Nanobody design against the chaperone SecB

The nanobody covers a stretch of β-sheet on SecB, the protein-export chaperone of Gammaproteobacteria, along with an adjoining loop and nearby helices. This surface mixes glycines and hydrophobic side chains with charged residues.

Target sequence: MKLKLKSTIARKLVLIPSNEVADFENKEDFGFGFSPAFPESESNTFMVIFEAKIKVENTHLLEITYDALFETDEDVNDKFKESCFPEVNAPAIAFPYMRAFISTFLLNAGYEPIMLPSINFSALYNDR

Starting nanobody: QVQLVESGGGLVQAGGSLRLSCAASGSNSWYFRMGWYRQAPGKQRELVAAIINSDRTIYADSVKGRFTLSRDNAKNTVYLQMNSLKPEDTAVYYCNVQSIGSYWGQGTQVTVSS

Backbone model:
């Protein structure tokens, strides 16, 4: 099985003042989640959808939804959907793109850039 | 560390209802996936219901229309309303939350008698 990252899109990108975020002071600086999304029609494509929340200089919360579109060399069937490819390999390929996007966005917006940590998606998968 | 407190399991007759509750604490964490899995004796753990991507809810086919998952974001709590329970719903039900890592509750027994 070969995975090709076709495109990425920041579908939602919002800076929210900290006084509009519930319990902001007690929250971690960074959190994220992700999930695969599969089309209803027959396809050799699927998406990995990231959501992340990042504190920016203790004045704002950055919220992002970041979609990564993948193409496969075989059809996306039930065997593939239950495999580790959509939960490990695909998010591992796409996550560095979101990391770079966030850093570049913050720099261009006039903030100190933030470099997201490395994530071991195999470890996350095995702990599920 | 995220700590999960599960409640609401027990013994119920077929056709009855139960409401499971799971409160996540680890007051500094952002939560992105919250839901329930179950495991019957001799079977693999299976997804029951989860809220993902902050507003997308998925259900196992075997529970659609009977179970409803909801969330109270202010309390970091998810609820599983289980209606029209069947003996085949008997299992240990585990709360699951995702932040950076994946966290599991200790499990709560649901037993549906015929």
């Amino acid at each position: 099985m070969k995975l090709k990252l076709k495109s990425t899109i920041a579908r939602k990108l919002v800076l929210i003042p900290s006084n509009e975020v519930a319990d902001f002071e007690n929250k971690e600086d960074f959190g994220f989640g992700f999930s695969p999304a599969f089309p209803e029609s027959e396809s050799n494509t699927f998406m990995v959808i990231f959501e992340a929340k990042i504190k920016v200089e203790n004045t704002h919360l950055l919220e992002i939804t970041y979609d990564a579109l993948f193409e496969t060399d075989e059809d996306v069937n039930d065997k593939f959907k239950e495999s580790c490819f959509p939960e490990v390999n695909a998010p591992a390929i796409a996550f560095p793109y979101m990391r770079a996007f966030i850093s570049t966005f913050l720099l261009n917006a006039g903030y100190e850039p933030i470099m997201l940590p490395s994530i071991n998606f195999s470890a996350l998968y095995n702990d599920r | 560390q995220v700590q999960l407190v599960e409640s609401g399991g027990g013994l119920v007759q077929a056709g009855g209802s139960l409401r499971l509750s799971c409160a996540a604490s680890g007051s500094n964490s952002w939560y992105f996936r919250m839901g329930w899995y179950r495991q019957a004796p001799g079977k693999q753990r299976e997804l029951v219901a989860a809220i993902i991507n902050s507003d997308r809810t998925i259900y196992a086919d075997s529970v659609k229309g009977r179970f409803t998952l909801s969330r109270d974001n202010a309390k970091n709590t998810v609820y599983l309303q289980m209606n029209s329970l069947k003996p085949e719903d008997t299992a240990v039900y585990y709360c699951n939350v995702q932040s950076i890592g994946s966290y599991w509750g200790q499990g709560t027994q649901v037993t549906v008698s015929s």

All structures and binding outcomes here are computed predictions, with no measurements behind them. Numbering runs sequentially along each chain rather than by an antibody scheme, and residues belong to the binder unless marked as the target's.

At the start, CDR1 supplies most of the interface. N28, S29 and W30 hold the target loop at K27 and E28, while F32 lies across target G31 to G33 and E51 to K53. Elsewhere, S54 hydrogen-bonds to target E51, I100 rests on target F32, and W104 meets target R128. Each round is compared with the reference, the best design so far.

1. The F32->Y form, altered in CDR1, is predicted to perform worse than the reference. Phenylalanine covers a patch where target G31 and G33 leave the sheet's backbone exposed, a natural seat for a flat ring. The tyrosine variant cannot be placed reliably, so its contacts are unknown, but the added hydroxyl may lack room or a partner.

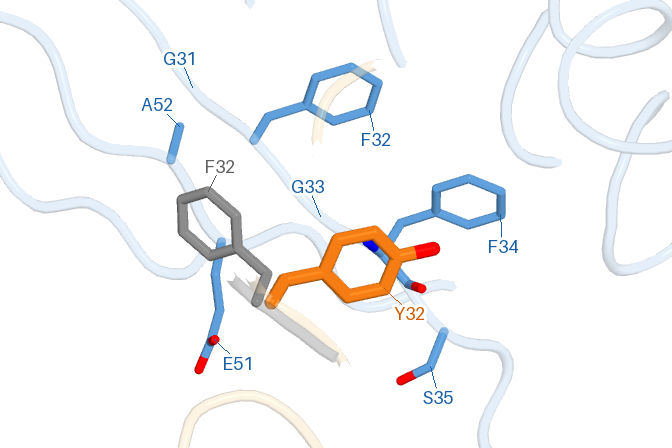
F32->Y overlaid on the reference pose, with the old side chain gray, the new one orange, and target G31 to S35, E51 and A52 blue. Each close-up shows one of several predicted models, with close polar atoms joined by dashes; the text goes by what most predictions agree on, which may be fewer bonds.

2. The computed effect of I100->F in CDR3 is unfavorable for binding. Isoleucine sits against target F32, whereas the variant has no dependable binding geometry. A rigid ring may fit this spot less well than a branched aliphatic chain, and I100 stays.

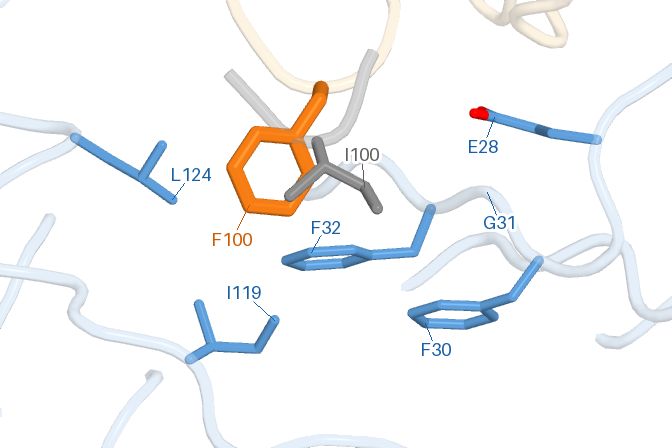
I100->F beside target F30, G31, F32, I119 and L124.

3. As far as predicted binding goes, R33->L in CDR1 is neutral. Arginine only grazes target S35, and leucine makes no lasting contact, so there is apparently little to lose in this pose. The reference keeps R33.

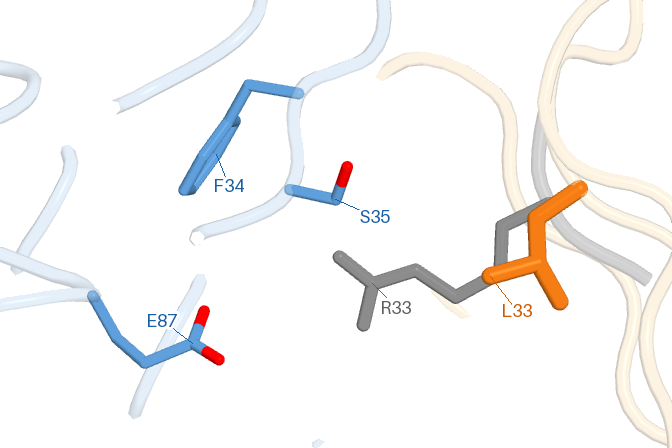
R33->L near target F34, S35 and E87.

4. For I52->L with R56->K, both in CDR2, the model gives impaired binding. Neither original residue holds the target steadily in this comparison, and the variant's placement is uncertain. The contacts do not explain the loss, and neither swap is kept.

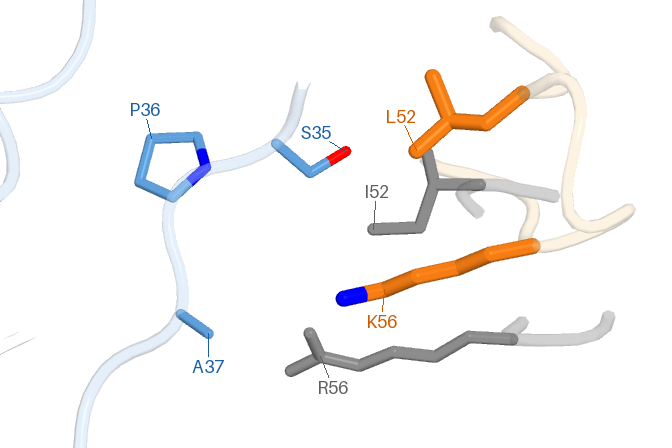
I52->L and R56->K near target S35, P36 and A37.

5. Consider Q98->I with G101->M in CDR3: predicted affinity is lowered. Q98 lightly brushes target G33 and F34, as G101 does target L124, and the variant finds no convincing pose. Losing a polar amide or glycine's flexibility could be responsible, but the two cannot be separated. The starting design remains the reference.

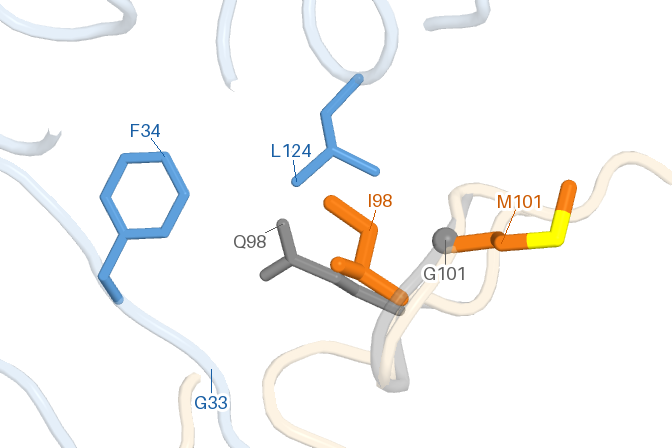
Q98->I and G101->M overlaid on the reference pose, with target G33, F34 and L124.

6. The S29->V form, altered in CDR1, is predicted to perform better than the reference. The backbone hydrogen bond to target K27 survives, while serine's bond to target E28 gives way to packing against that residue. W30 also gains packing and a backbone hydrogen bond with target E28, suggesting that β-branched valine steadies the loop. V29 is carried forward.

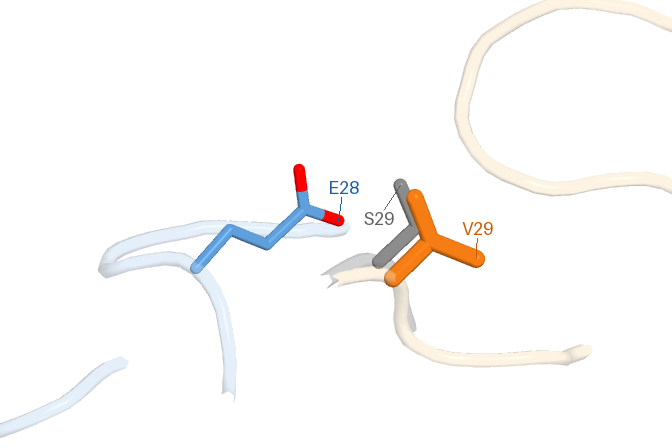
S29->V beside target E28.

7. The computed effect of R56->Y in CDR2 is strongly favorable for binding. Arginine hardly reaches target A37 and I49, whereas tyrosine lies against both and hydrogen-bonds to the backbone of target F38. Its ring probably suits this nonpolar patch better than a charged group does. R33 now bonds to the backbone of target F34 and forms a salt bridge with target E87, and Y37 meets target R128, although V29 loses its packing on target E28. Y56 joins the reference.

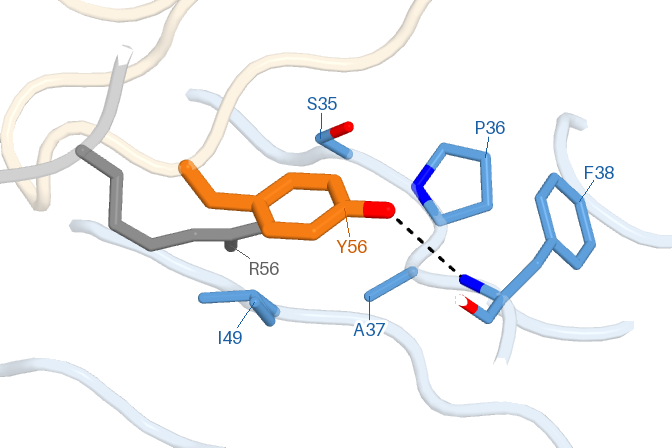
R56->Y with target S35 to F38 and I49.

8. For predicted binding, I52->L in CDR2 with S99->N in CDR3 is beneficial. Position 52 by now rests on target S35, I49 and E51 with either side chain. Asparagine keeps serine's hydrogen bond to target E28 and adds one to the backbone of target F32. V29, Q98 and I100 gain packing on target E28, G33 and L124 respectively, while Y56 loses its bond to target F38. The amide's extra bond is a plausible cause, but neither swap is tested alone. Both are carried forward.

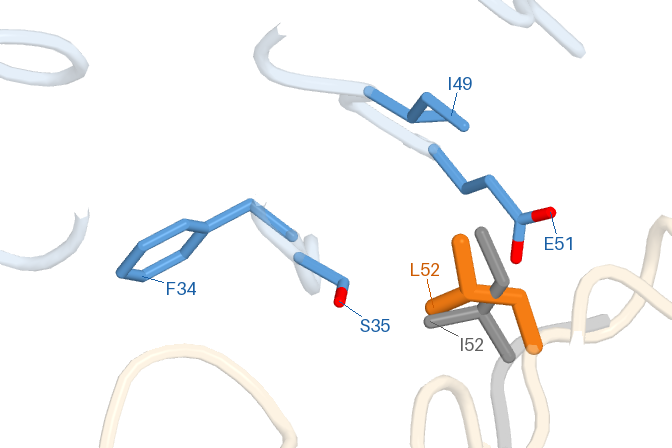
I52->L with target F34, S35, I49 and E51.

9. For S54->R in CDR2 with I100->L in CDR3, the model gives severely impaired binding. Serine bonds to target E51 through backbone and side chain; arginine, despite its complementary charge, makes no stable contact. Leucine retains target F30 and F32 but loses isoleucine's packing on target G31 and L124 and its backbone pairing with target F32. N53 also releases target E51, and new packing by R45 and L52 does not compensate. Either swap could be disturbing a close fit, and both are dropped.

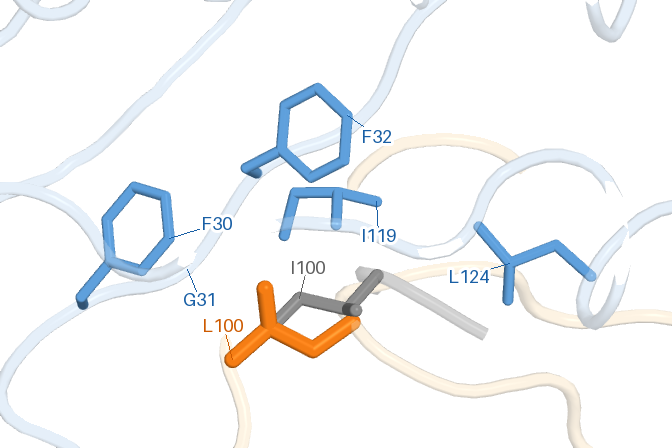
I100->L with target F30 to F32, I119 and L124.

10. Consider F32->W in CDR1 with G101->F in CDR3: predicted affinity is sharply lowered. In the reference, F32 covers the glycine patch and G101 skims target L124. The variant has no trustworthy pose, so crowding by either larger side chain is only a possibility. The reference stands.

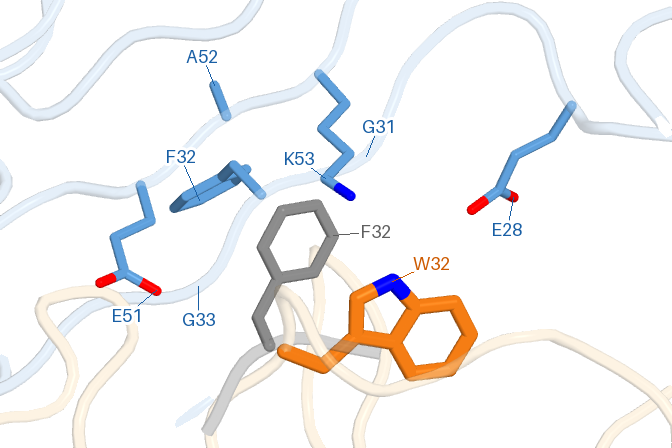
F32->W overlaid on the reference pose, with target E28, G31 to G33 and E51 to K53.

11. The S27->H form, altered in CDR1, is predicted to perform on a par with the reference. Serine has only glancing contact with target D23, N26 and K27, and histidine has none that persists, though N28 picks up target N26. The position appears peripheral, and S27 stays.

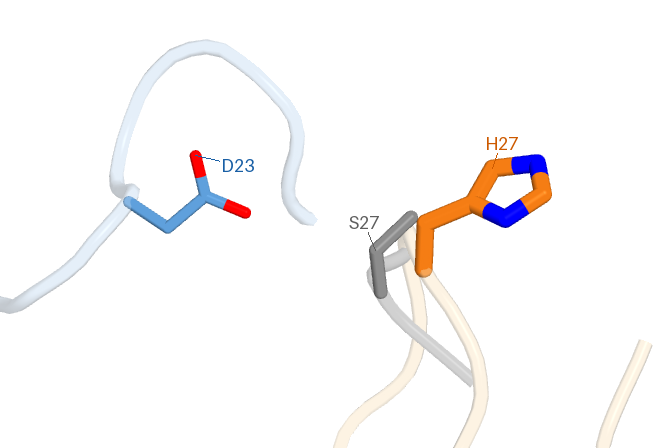
S27->H near target D23.

12. The computed effect of L52->I with Y56->R, which restores the starting CDR2, is strongly unfavorable for binding. Isoleucine loses target I49 and only brushes target S35 and E51. Arginine keeps target I49 and bonds to target S35, but gives up target A37. The salt bridge from R33 to target E87 and Q98's packing on target F34 also disappear. Together with round 7, this suggests that Y56 helps seat its neighbors, although position 52 may contribute. L52 and Y56 remain.

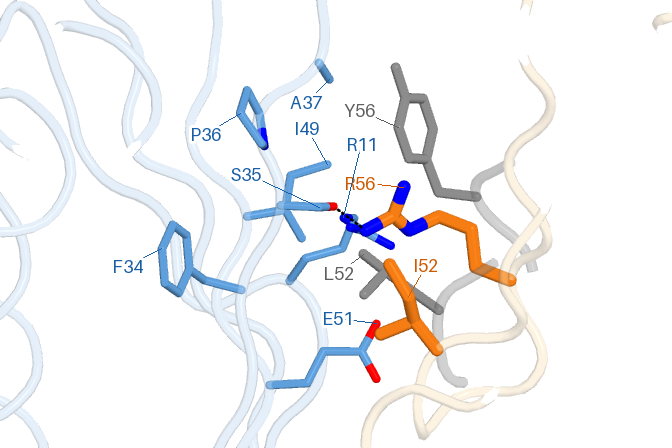
Y56->R and L52->I with target R11, F34 to A37, I49 and E51.

13. As far as predicted binding goes, N53->E in CDR2 is neutral. The backbone bond to target E51 persists. Glutamate gains a salt bridge with target K53 but sits near the like charge of target E51, and W30 loses a bond to the backbone of target E28. These effects may cancel, and N53 stays.

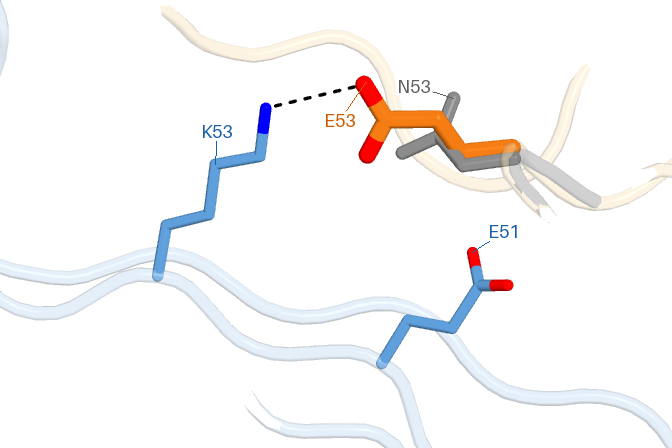
N53->E beside target E51 and K53.

14. For I58->V in CDR2, the model gives essentially unaltered binding. Isoleucine just reaches target S35 and P36, and valine only the former. Such marginal contact probably matters little, and the swap is not adopted.

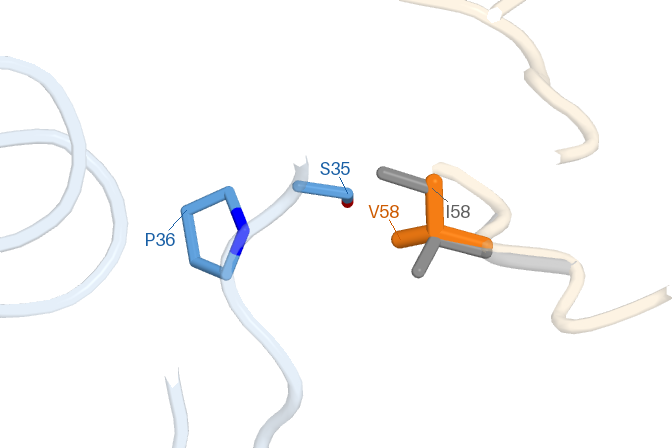
I58->V near target S35 and P36.

15. Consider F32->H in CDR1 with N53->H in CDR2: predicted affinity is greatly lowered. The reference has F32 spanning the sheet and N53's backbone bonded to target E51, while the variant cannot be positioned with confidence. A smaller, more polar ring may cover the glycine patch poorly, though H53 could share the blame. Neither is kept.

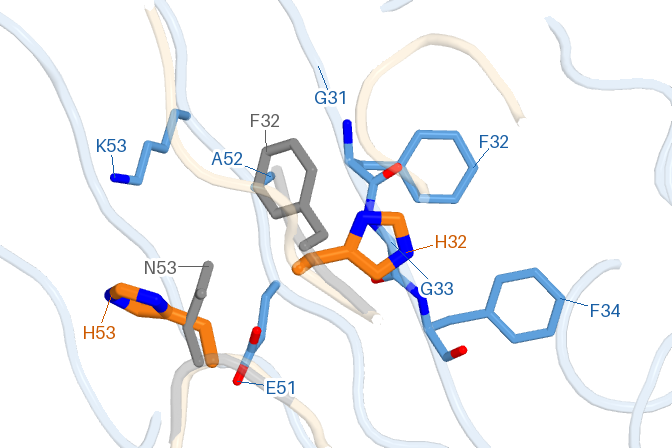
F32->H and N53->H overlaid on the reference pose, with target G31 to F34 and E51 to K53.

16. The form with F32->N and N53->S is predicted to perform far worse than the reference. Asparagine replaces the ring's broad packing with hydrogen bonds to target E28 and the backbone of target F32. Serine keeps the backbone bond to target E51 and adds a side-chain one. CDR1 rearranges: W30 and Y31 gain contacts, but N28 loses its backbone pairing with target E28, and V29 releases target K27 and E28. The new polar bonds seem a poor substitute for the ring, though neither swap is isolated. The reference is unchanged.

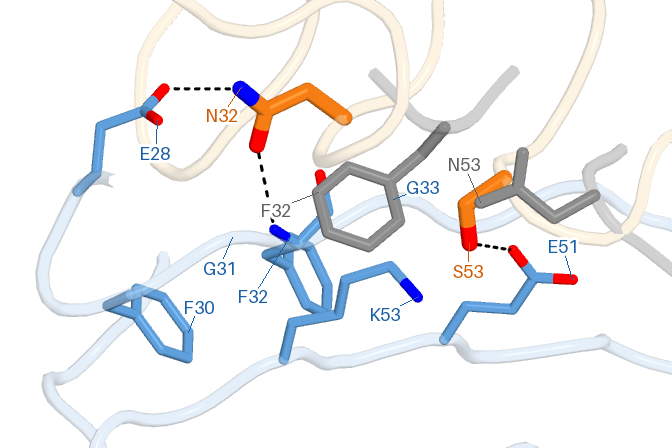
F32->N and N53->S with target E28, F30 to G33, E51 and K53.

The best design is the one from round 8, carrying S29->V, I52->L, R56->Y and S99->N. It is predicted to bind far better than the start, with a confidently modelled interface.

Final nanobody: QVQLVESGGGLVQAGGSLRLSCAASGSNVWYFRMGWYRQAPGKQRELVAAILNSDYTIYADSVKGRFTLSRDNAKNTVYLQMNSLKPEDTAVYYCNVQNIGSYWGQGTQVTVSS

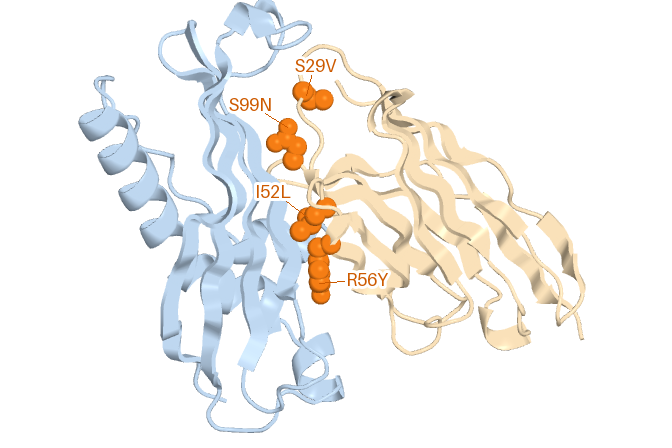
The final complex, with SecB pale blue, the nanobody pale orange, and side chains that differ from the start as orange spheres.

The predictions favor a binder that lays well-fitted hydrophobic side chains across the sheet and hydrogen-bonds to its exposed backbone. That means phenylalanine at 32 over target G31 and G33, tyrosine at 56 on target A37 and I49, and isoleucine at 100 against target F30, F32 and L124. Valine at 29 and W30 hold the target loop around E28, while L52 and N99 are supported as a pair. Polar anchoring comes from S54 at target E51, Q98 and N99 along the target backbone, and R33 at target E87, a salt bridge that appears once Y56 is present.

Single swaps at 27, 53 and 58 make little predicted difference. Every variant that replaces F32 or I100 fares worse, even with a similar side chain, as do the paired swaps that put bulk at 54 or 101. The predictions therefore favor leaving those positions alone, and they give no support to trading broad packing for extra hydrogen bonds.